# Mutating a nanobody against a COQ10 START domain protein

The target is Coenzyme Q-binding protein COQ10 START domain-containing protein.

Target sequence: MPPGDRCAISRRPDCNAATVRSALRIRMDAPLERVFALAADVERWPEWLPHYRYVRRLPNRAGERRFAMGARRGPIPVRWEAIQRPHPSEGVIEFEHTGGVTRGMQVAWRLSQGDDGVDVTIEHQLSLKWPVIGELVASWVIGPQFVEAIARRTLRRIKQLSEDGLGARADEAAL

Starting nanobody, numbered sequentially along the chain: DVQLQASGGGSVQAGGSLRLSCVASQNISSFFLMGWYRQVPGSQRERVALIADERTEYAGSVEGRFTISRDNAKNSIYLQMNNLKPEDSAVYYCRAINRGDYWGQGTQVTVSS

Co-folded model of the target and the binder:
Amino acid sequence: MPPGDRCAISRRPDCNAATVRSALRIRMDAPLERVFALAADVERWPEWLPHYRYVRRLPNRAGERRFAMGARRGPIPVRWEAIQRPHPSEGVIEFEHTGGVTRGMQVAWRLSQGDDGVDVTIEHQLSLKWPVIGELVASWVIGPQFVEAIARRTLRRIKQLSEDGLGARADEAAL
Amino acid sequence: DVQLQASGGGSVQAGGSLRLSCVASQNISSFFLMGWYRQVPGSQRERVALIADERTEYAGSVEGRFTISRDNAKNSIYLQMNNLKPEDSAVYYCRAINRGDYWGQGTQVTVSS
């Protein structure tokens, strides 16, 4: 049974919210701290990641890392603002989207050390409230799908970058 | 290529203090993640302190006693070590990470009872 049908059957007021969740996973054969540095240093992403047009540091509030970010999915530009909270010892990078079509989205990168590399998961979560859902549905359905596609490309590019950046001899060492 | 020069180690009595320095051959503002690690012979290198932009994090065994700091003007990071204990004796290494992953040569810290 679709979640919307269950919520429509329930008469509870707290059933007026919808939560959209997704998770993207990838393995990167590189040191955890290196993957972390590449994934967290978003201001350099336009230099490394062709699908990013810009990342601009916004004025700080109480020591926050705030950014205006712009990327593209094919020819379509996607823009948002976010607060980033890096936690290097935990291998976690959190984003809270504060502006743009994905405002309210919570994002977490989780890096887990494995035997041969790092398991990287990006989790997206967005909760929509009933009174606003009707006006936001088209915006949030399109926006989150584009953000997820951008995040998947970001993961693949960071994997390539972290594995290739182990030195000029990475391909030679594999022999 | 980036070179990191660690210094400031030495011998000290338990309860004493030392300040380690790590000077980079490049502008350290290009490194998102920097830190200090330590190694006792026969053991793996362990993380002591990290600095990512303005955020600092510490191993539980040193929290409250050690402070990592960054001075971009001097191309340096520091580790202020207070209330040193014999179990803090190790070779301390600094590390800097961007697209590359660079280590300093290490500086010996010896804490006697």

All structures and outcomes here are model predictions, and none has been checked by experiment.

## Step 1: L33I

Binder L33, in CDR1, rests against target E33 and P88. Isoleucine is predicted to be tolerated, with no clear gain, so the starting design remains the baseline. I33 lies against target F36 and A37 instead, while binder F32 loses target P86. The exchanged contacts may be of similar value.

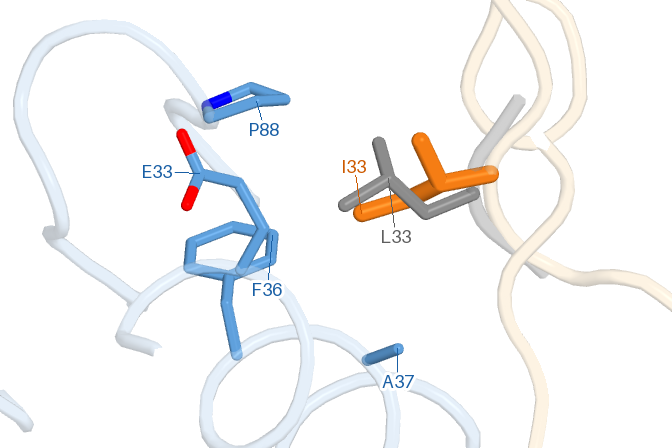
L33I near target E33, F36, A37 and P88, with the old side chain gray, the new one orange and target residues blue. Only one of the repeated predictions is pictured each time, with dashes for its possible hydrogen bonds; the description keeps to bonds found in a majority of the models.

## Step 2: R99L

In CDR3, R99 contacts target W48 and L161 and hydrogen-bonds through its backbone to target R34. Leucine comes out ahead in the prediction and enters the baseline. It keeps the backbone bond and the W48 contact, though not L161. A compact, uncharged side chain probably suits this hydrophobic patch better than arginine.

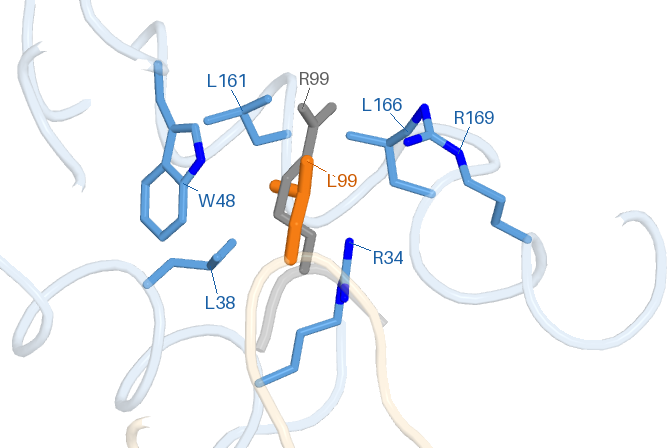
R99L with target R34, L38, W48 and L161.

## Step 3: N98G

N98, also in CDR3, only grazes target R34 and L38. Predicted binding is stronger with glycine, which is carried forward. G98 brushes the same residues and target A37, so contacts hardly explain the gain. Glycine may let the loop adopt its bound shape with less strain.

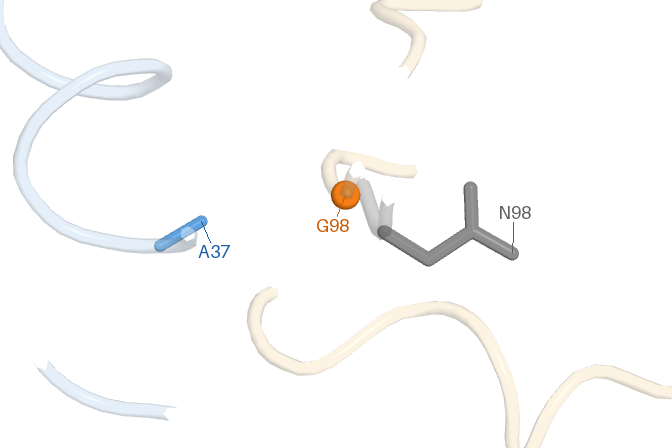
N98G beside target A37.

## Step 4: F32Y

The CDR1 ring of F32 sits against target A37, A40, D41 and R65. Tyrosine is predicted to be damaging and is not kept. Y32 trades R65 for target F36, and binder Y37 gains a hydrogen bond to target E33. The added hydroxyl may be hard to accommodate, shifting the ring away from R65.

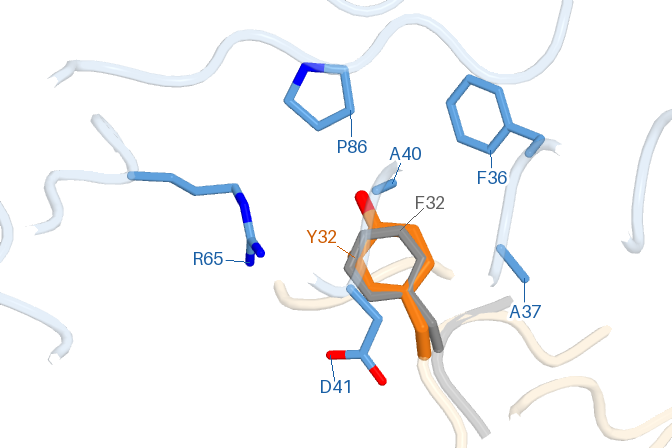
F32Y among target F36, A37, A40, D41 and R65.

## Step 5: F32Y + R55N

The same CDR1 mutation is paired with one at CDR2 R55, which hydrogen-bonds to target H87 and the backbone of target P86. The pair falls behind the baseline in the prediction and is dropped. Y32 shifts as before, N55 only skims target R65 and P86, and binder L50 loses target P88. Asparagine seems too short for the old bonds, but F32Y is unfavorable alone, so the share of R55N is unclear.

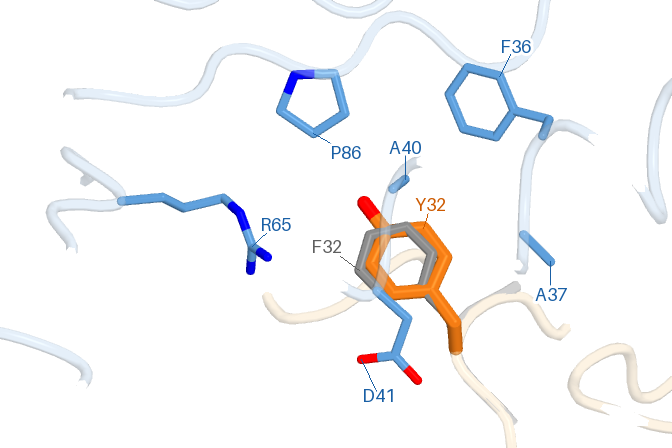
F32Y in the double mutant, with target F36, A37, A40, D41 and R65.

## Step 6: E54D + I97N

E54 in CDR2 hydrogen-bonds to the backbone of target G63, while I97 in CDR3 lies against target E33, R34 and A37. Together the mutations are predicted to be advantageous, and both join the baseline.

D54 scarcely reaches G63, and N97 keeps E33 and R34 but loses A37. The gains appear elsewhere: binder R47 hydrogen-bonds to the backbone of target S89, binder L50 meets S89, and binder R95 settles against E33. Subtle reseating of the nanobody may explain the benefit, which cannot be assigned to either mutation alone.

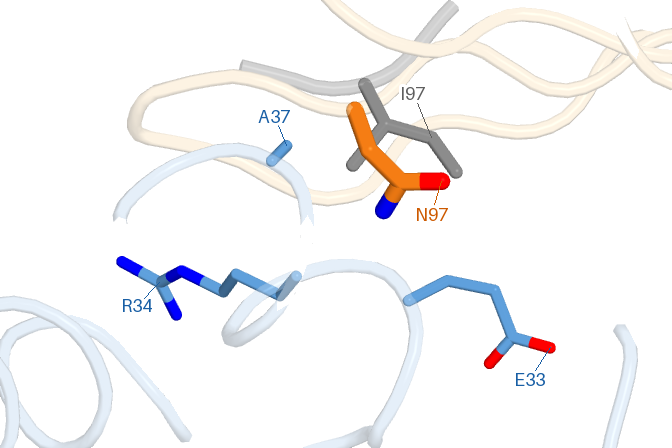
I97N beside target E33, R34 and A37.

## Step 7: L99Y

Binder L99 touches target W48 and makes the backbone bond to target R34. With tyrosine, predicted binding is weaker, so leucine stays. Y99 keeps both interactions and reaches target L161 and L166, but binder N97 loses R34. The larger ring may win its extra contacts by displacing the neighboring part of CDR3.

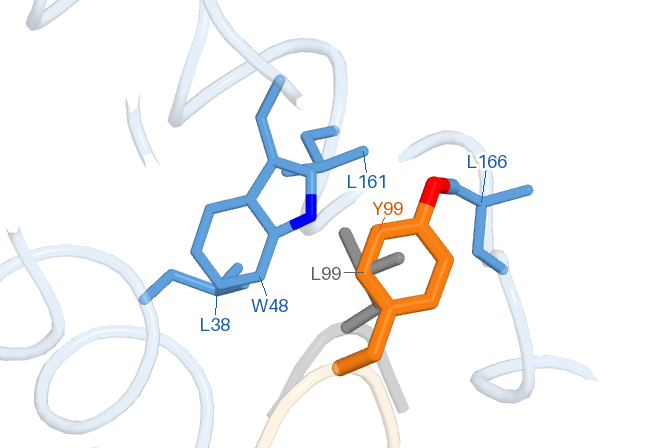
L99Y with target L38, W48, L161 and L166.

## Step 8: D53K

D53 in CDR2 forms salt bridges with target R57 and R65 and also leans on R65. Lysine is predicted to be severely damaging, and the baseline stands. The variant has no reliable modelled pose, so its contacts are unknown. A positive charge facing two arginines would likely turn attraction into repulsion.

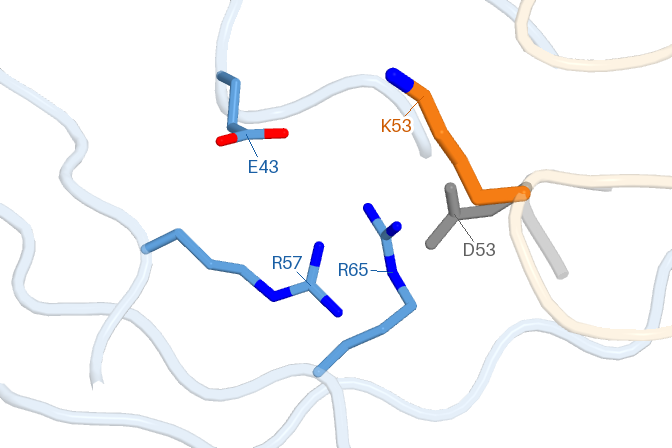
D53K laid onto the earlier design's pose, near target E43, R57 and R65.

## Step 9: L33F + D54E

Binder L33 contacts target E33 and P88, whereas binder D54 has only a glancing contact with target G63. This pair comes out far behind in the prediction and is discarded. The nanobody cannot be placed with confidence. Because earlier baselines accommodate E54, crowding by F33 is the likelier cause, although no variant isolates it.

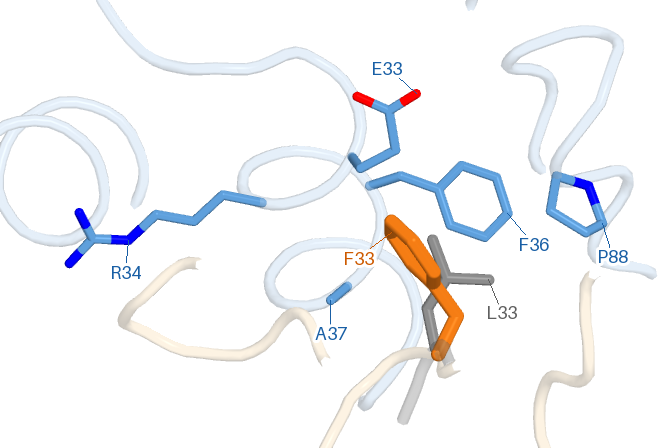
L33F overlaid on the earlier design's pose, with target E33, F36, A37 and P88.

## Step 10: L50I + R95F

L50 in CDR2 covers target P88 and S89, and R95 in CDR3 lies against target E33 in a salt bridge. Predicted binding is much weaker, so neither mutation is kept. No dependable pose emerges. Replacing a charge partner of E33 with an aromatic ring is a plausible cause, but the altered branching at position 50 could also contribute.

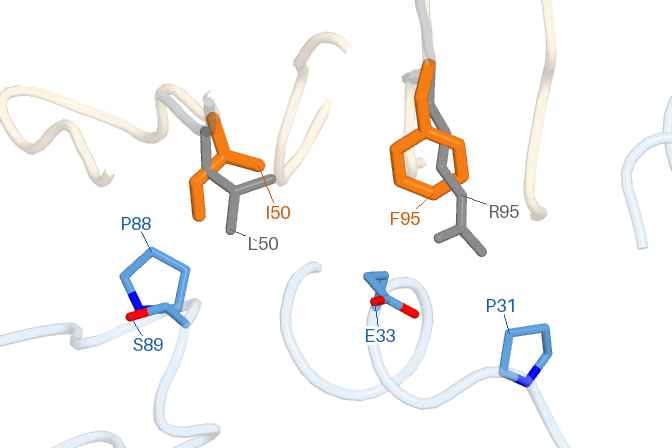
L50I + R95F placed on the earlier design's pose, near target P31, E33, P88 and S89.

## Step 11: S30R

S30 in CDR1 lightly brushes target R44. Arginine comes out about level in the prediction, leaving the baseline unchanged. R30 makes no lasting contact with the target, which suggests that it can point into solvent at little cost.

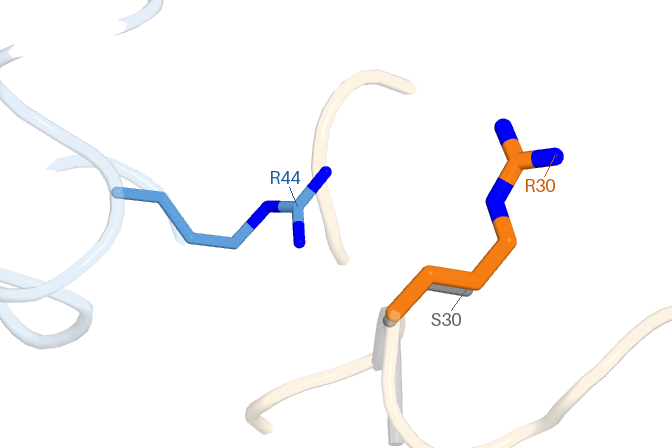
S30R near target R44.

## Step 12: R55K

In the current baseline, binder R55 rests on target P86. Lysine is predicted to be tolerated without improving the design, and arginine stays. K55 hydrogen-bonds to target H87 and the P86 backbone, as R55 does in the starting design. Either long, basic side chain appears able to serve here.

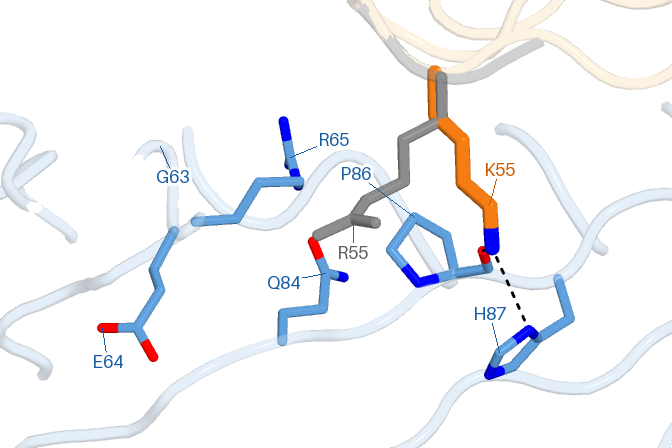
R55K with target R65, P86 and H87.

## Step 13: L99Y + Y102T

Both sites are in CDR3: L99 engages target R34 and W48, while Y102 has no persistent target contact. The combination is predicted to be strongly damaging and is set aside. Y99 keeps the R34 bond and W48 contact, T102 stays off the target, and binder N97 again loses R34. The setback exceeds that of L99Y alone, implicating Y102T in this pairing. Its contacts do not explain this, but Y102 may support the loop's shape.

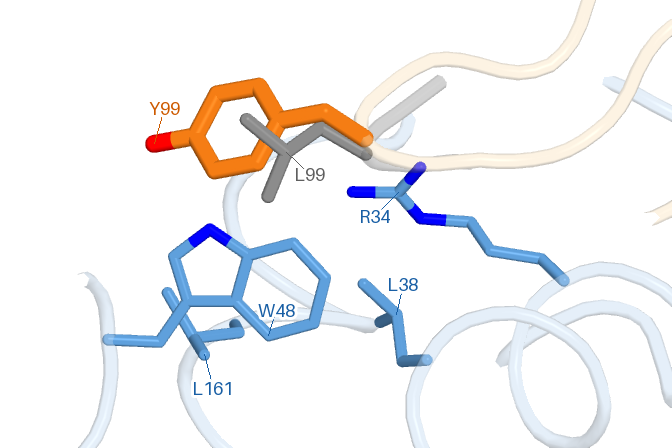
L99Y in the double mutant, with target R34, L38, W48 and L161.

## Step 14: D101N

D101 in CDR3 is in marginal contact with target P31 and R34. Asparagine weakens predicted binding, so aspartate remains. N101 grazes only R34, binder L99 gains target L161, and binder N97 loses R34. Removing the negative charge may reduce a longer-range attraction to R34 and let the loop shift.

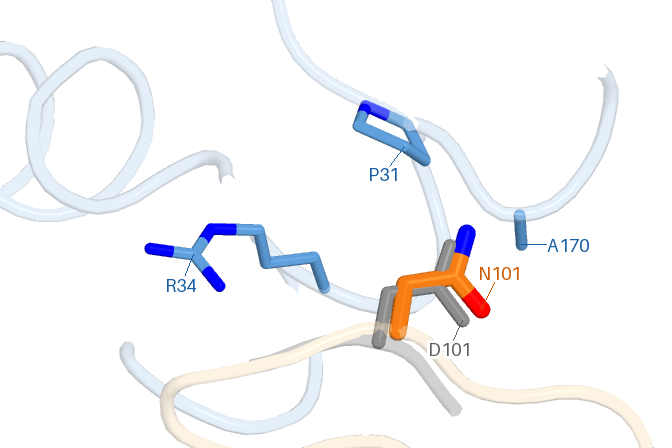
D101N near target P31, R34 and A170.

## Step 15: G98N

Binder G98 skims target R34, A37 and L38, and this mutation restores the original asparagine. The reversal comes out behind in the prediction, and glycine is retained. N98 makes the same faint contacts. As in step 3, the preference seems to concern loop conformation more than direct interaction.

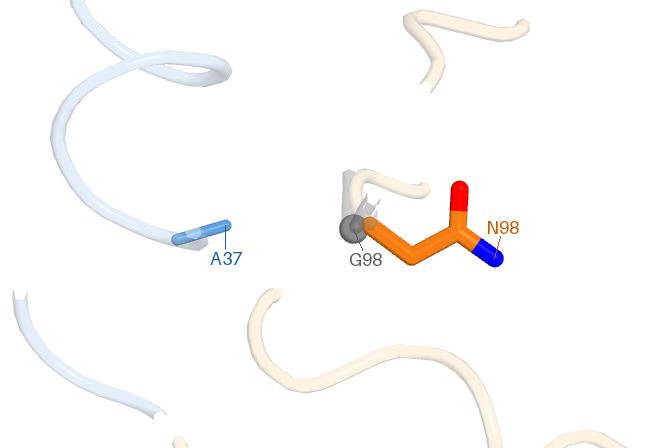
G98N beside target A37.

## Final design: E54D + I97N + N98G + R99L

The best design is the baseline set in step 6. It comes out far ahead of the start in the prediction, and its interface is modelled with confidence.

Final sequence: DVQLQASGGGSVQAGGSLRLSCVASQNISSFFLMGWYRQVPGSQRERVALIADDRTEYAGSVEGRFTISRDNAKNSIYLQMNNLKPEDSAVYYCRANGLGDYWGQGTQVTVSS

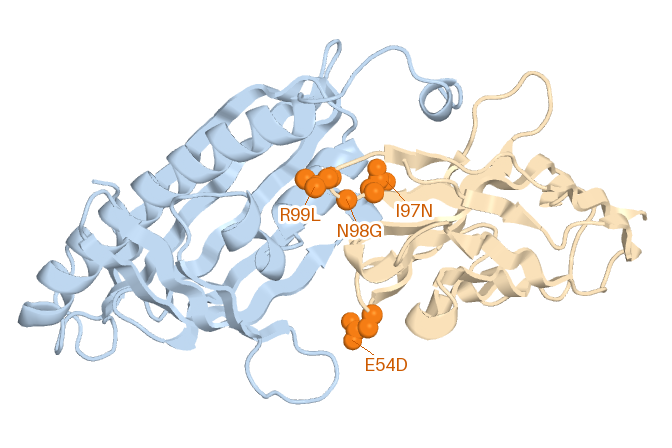
The final complex, with the target pale blue, the binder pale orange and side chains that differ from the start as orange spheres.

## What the predictions favor

The predictions favor matched charges: binder D53 facing target R57 and R65, and framework R47 with CDR3 R95 facing target E33. Binder F32 supplies a plain aromatic ring against target A37, A40, D41 and R65, while position 33 accepts leucine or isoleucine. The target stretch from P86 to S89 is held by nonpolar binder L50, hydrogen bonds from binder R47 and E57, and arginine or lysine at position 55.

In CDR3, the preferred residues are glycine at 98 and leucine at 99 against target W48. N97 is favored together with CDR2 D54. Binder D101 and Y102 appear worth keeping despite little direct contact.

The predictions argue against lysine at binder position 53, tyrosine at 32 or 99, asparagine at 98 or 101, and the pairs L33F + D54E and L50I + R95F. Touching more of this target does not by itself strengthen predicted binding; charge pairing and side chains that fit without disturbing their neighbors seem to matter more.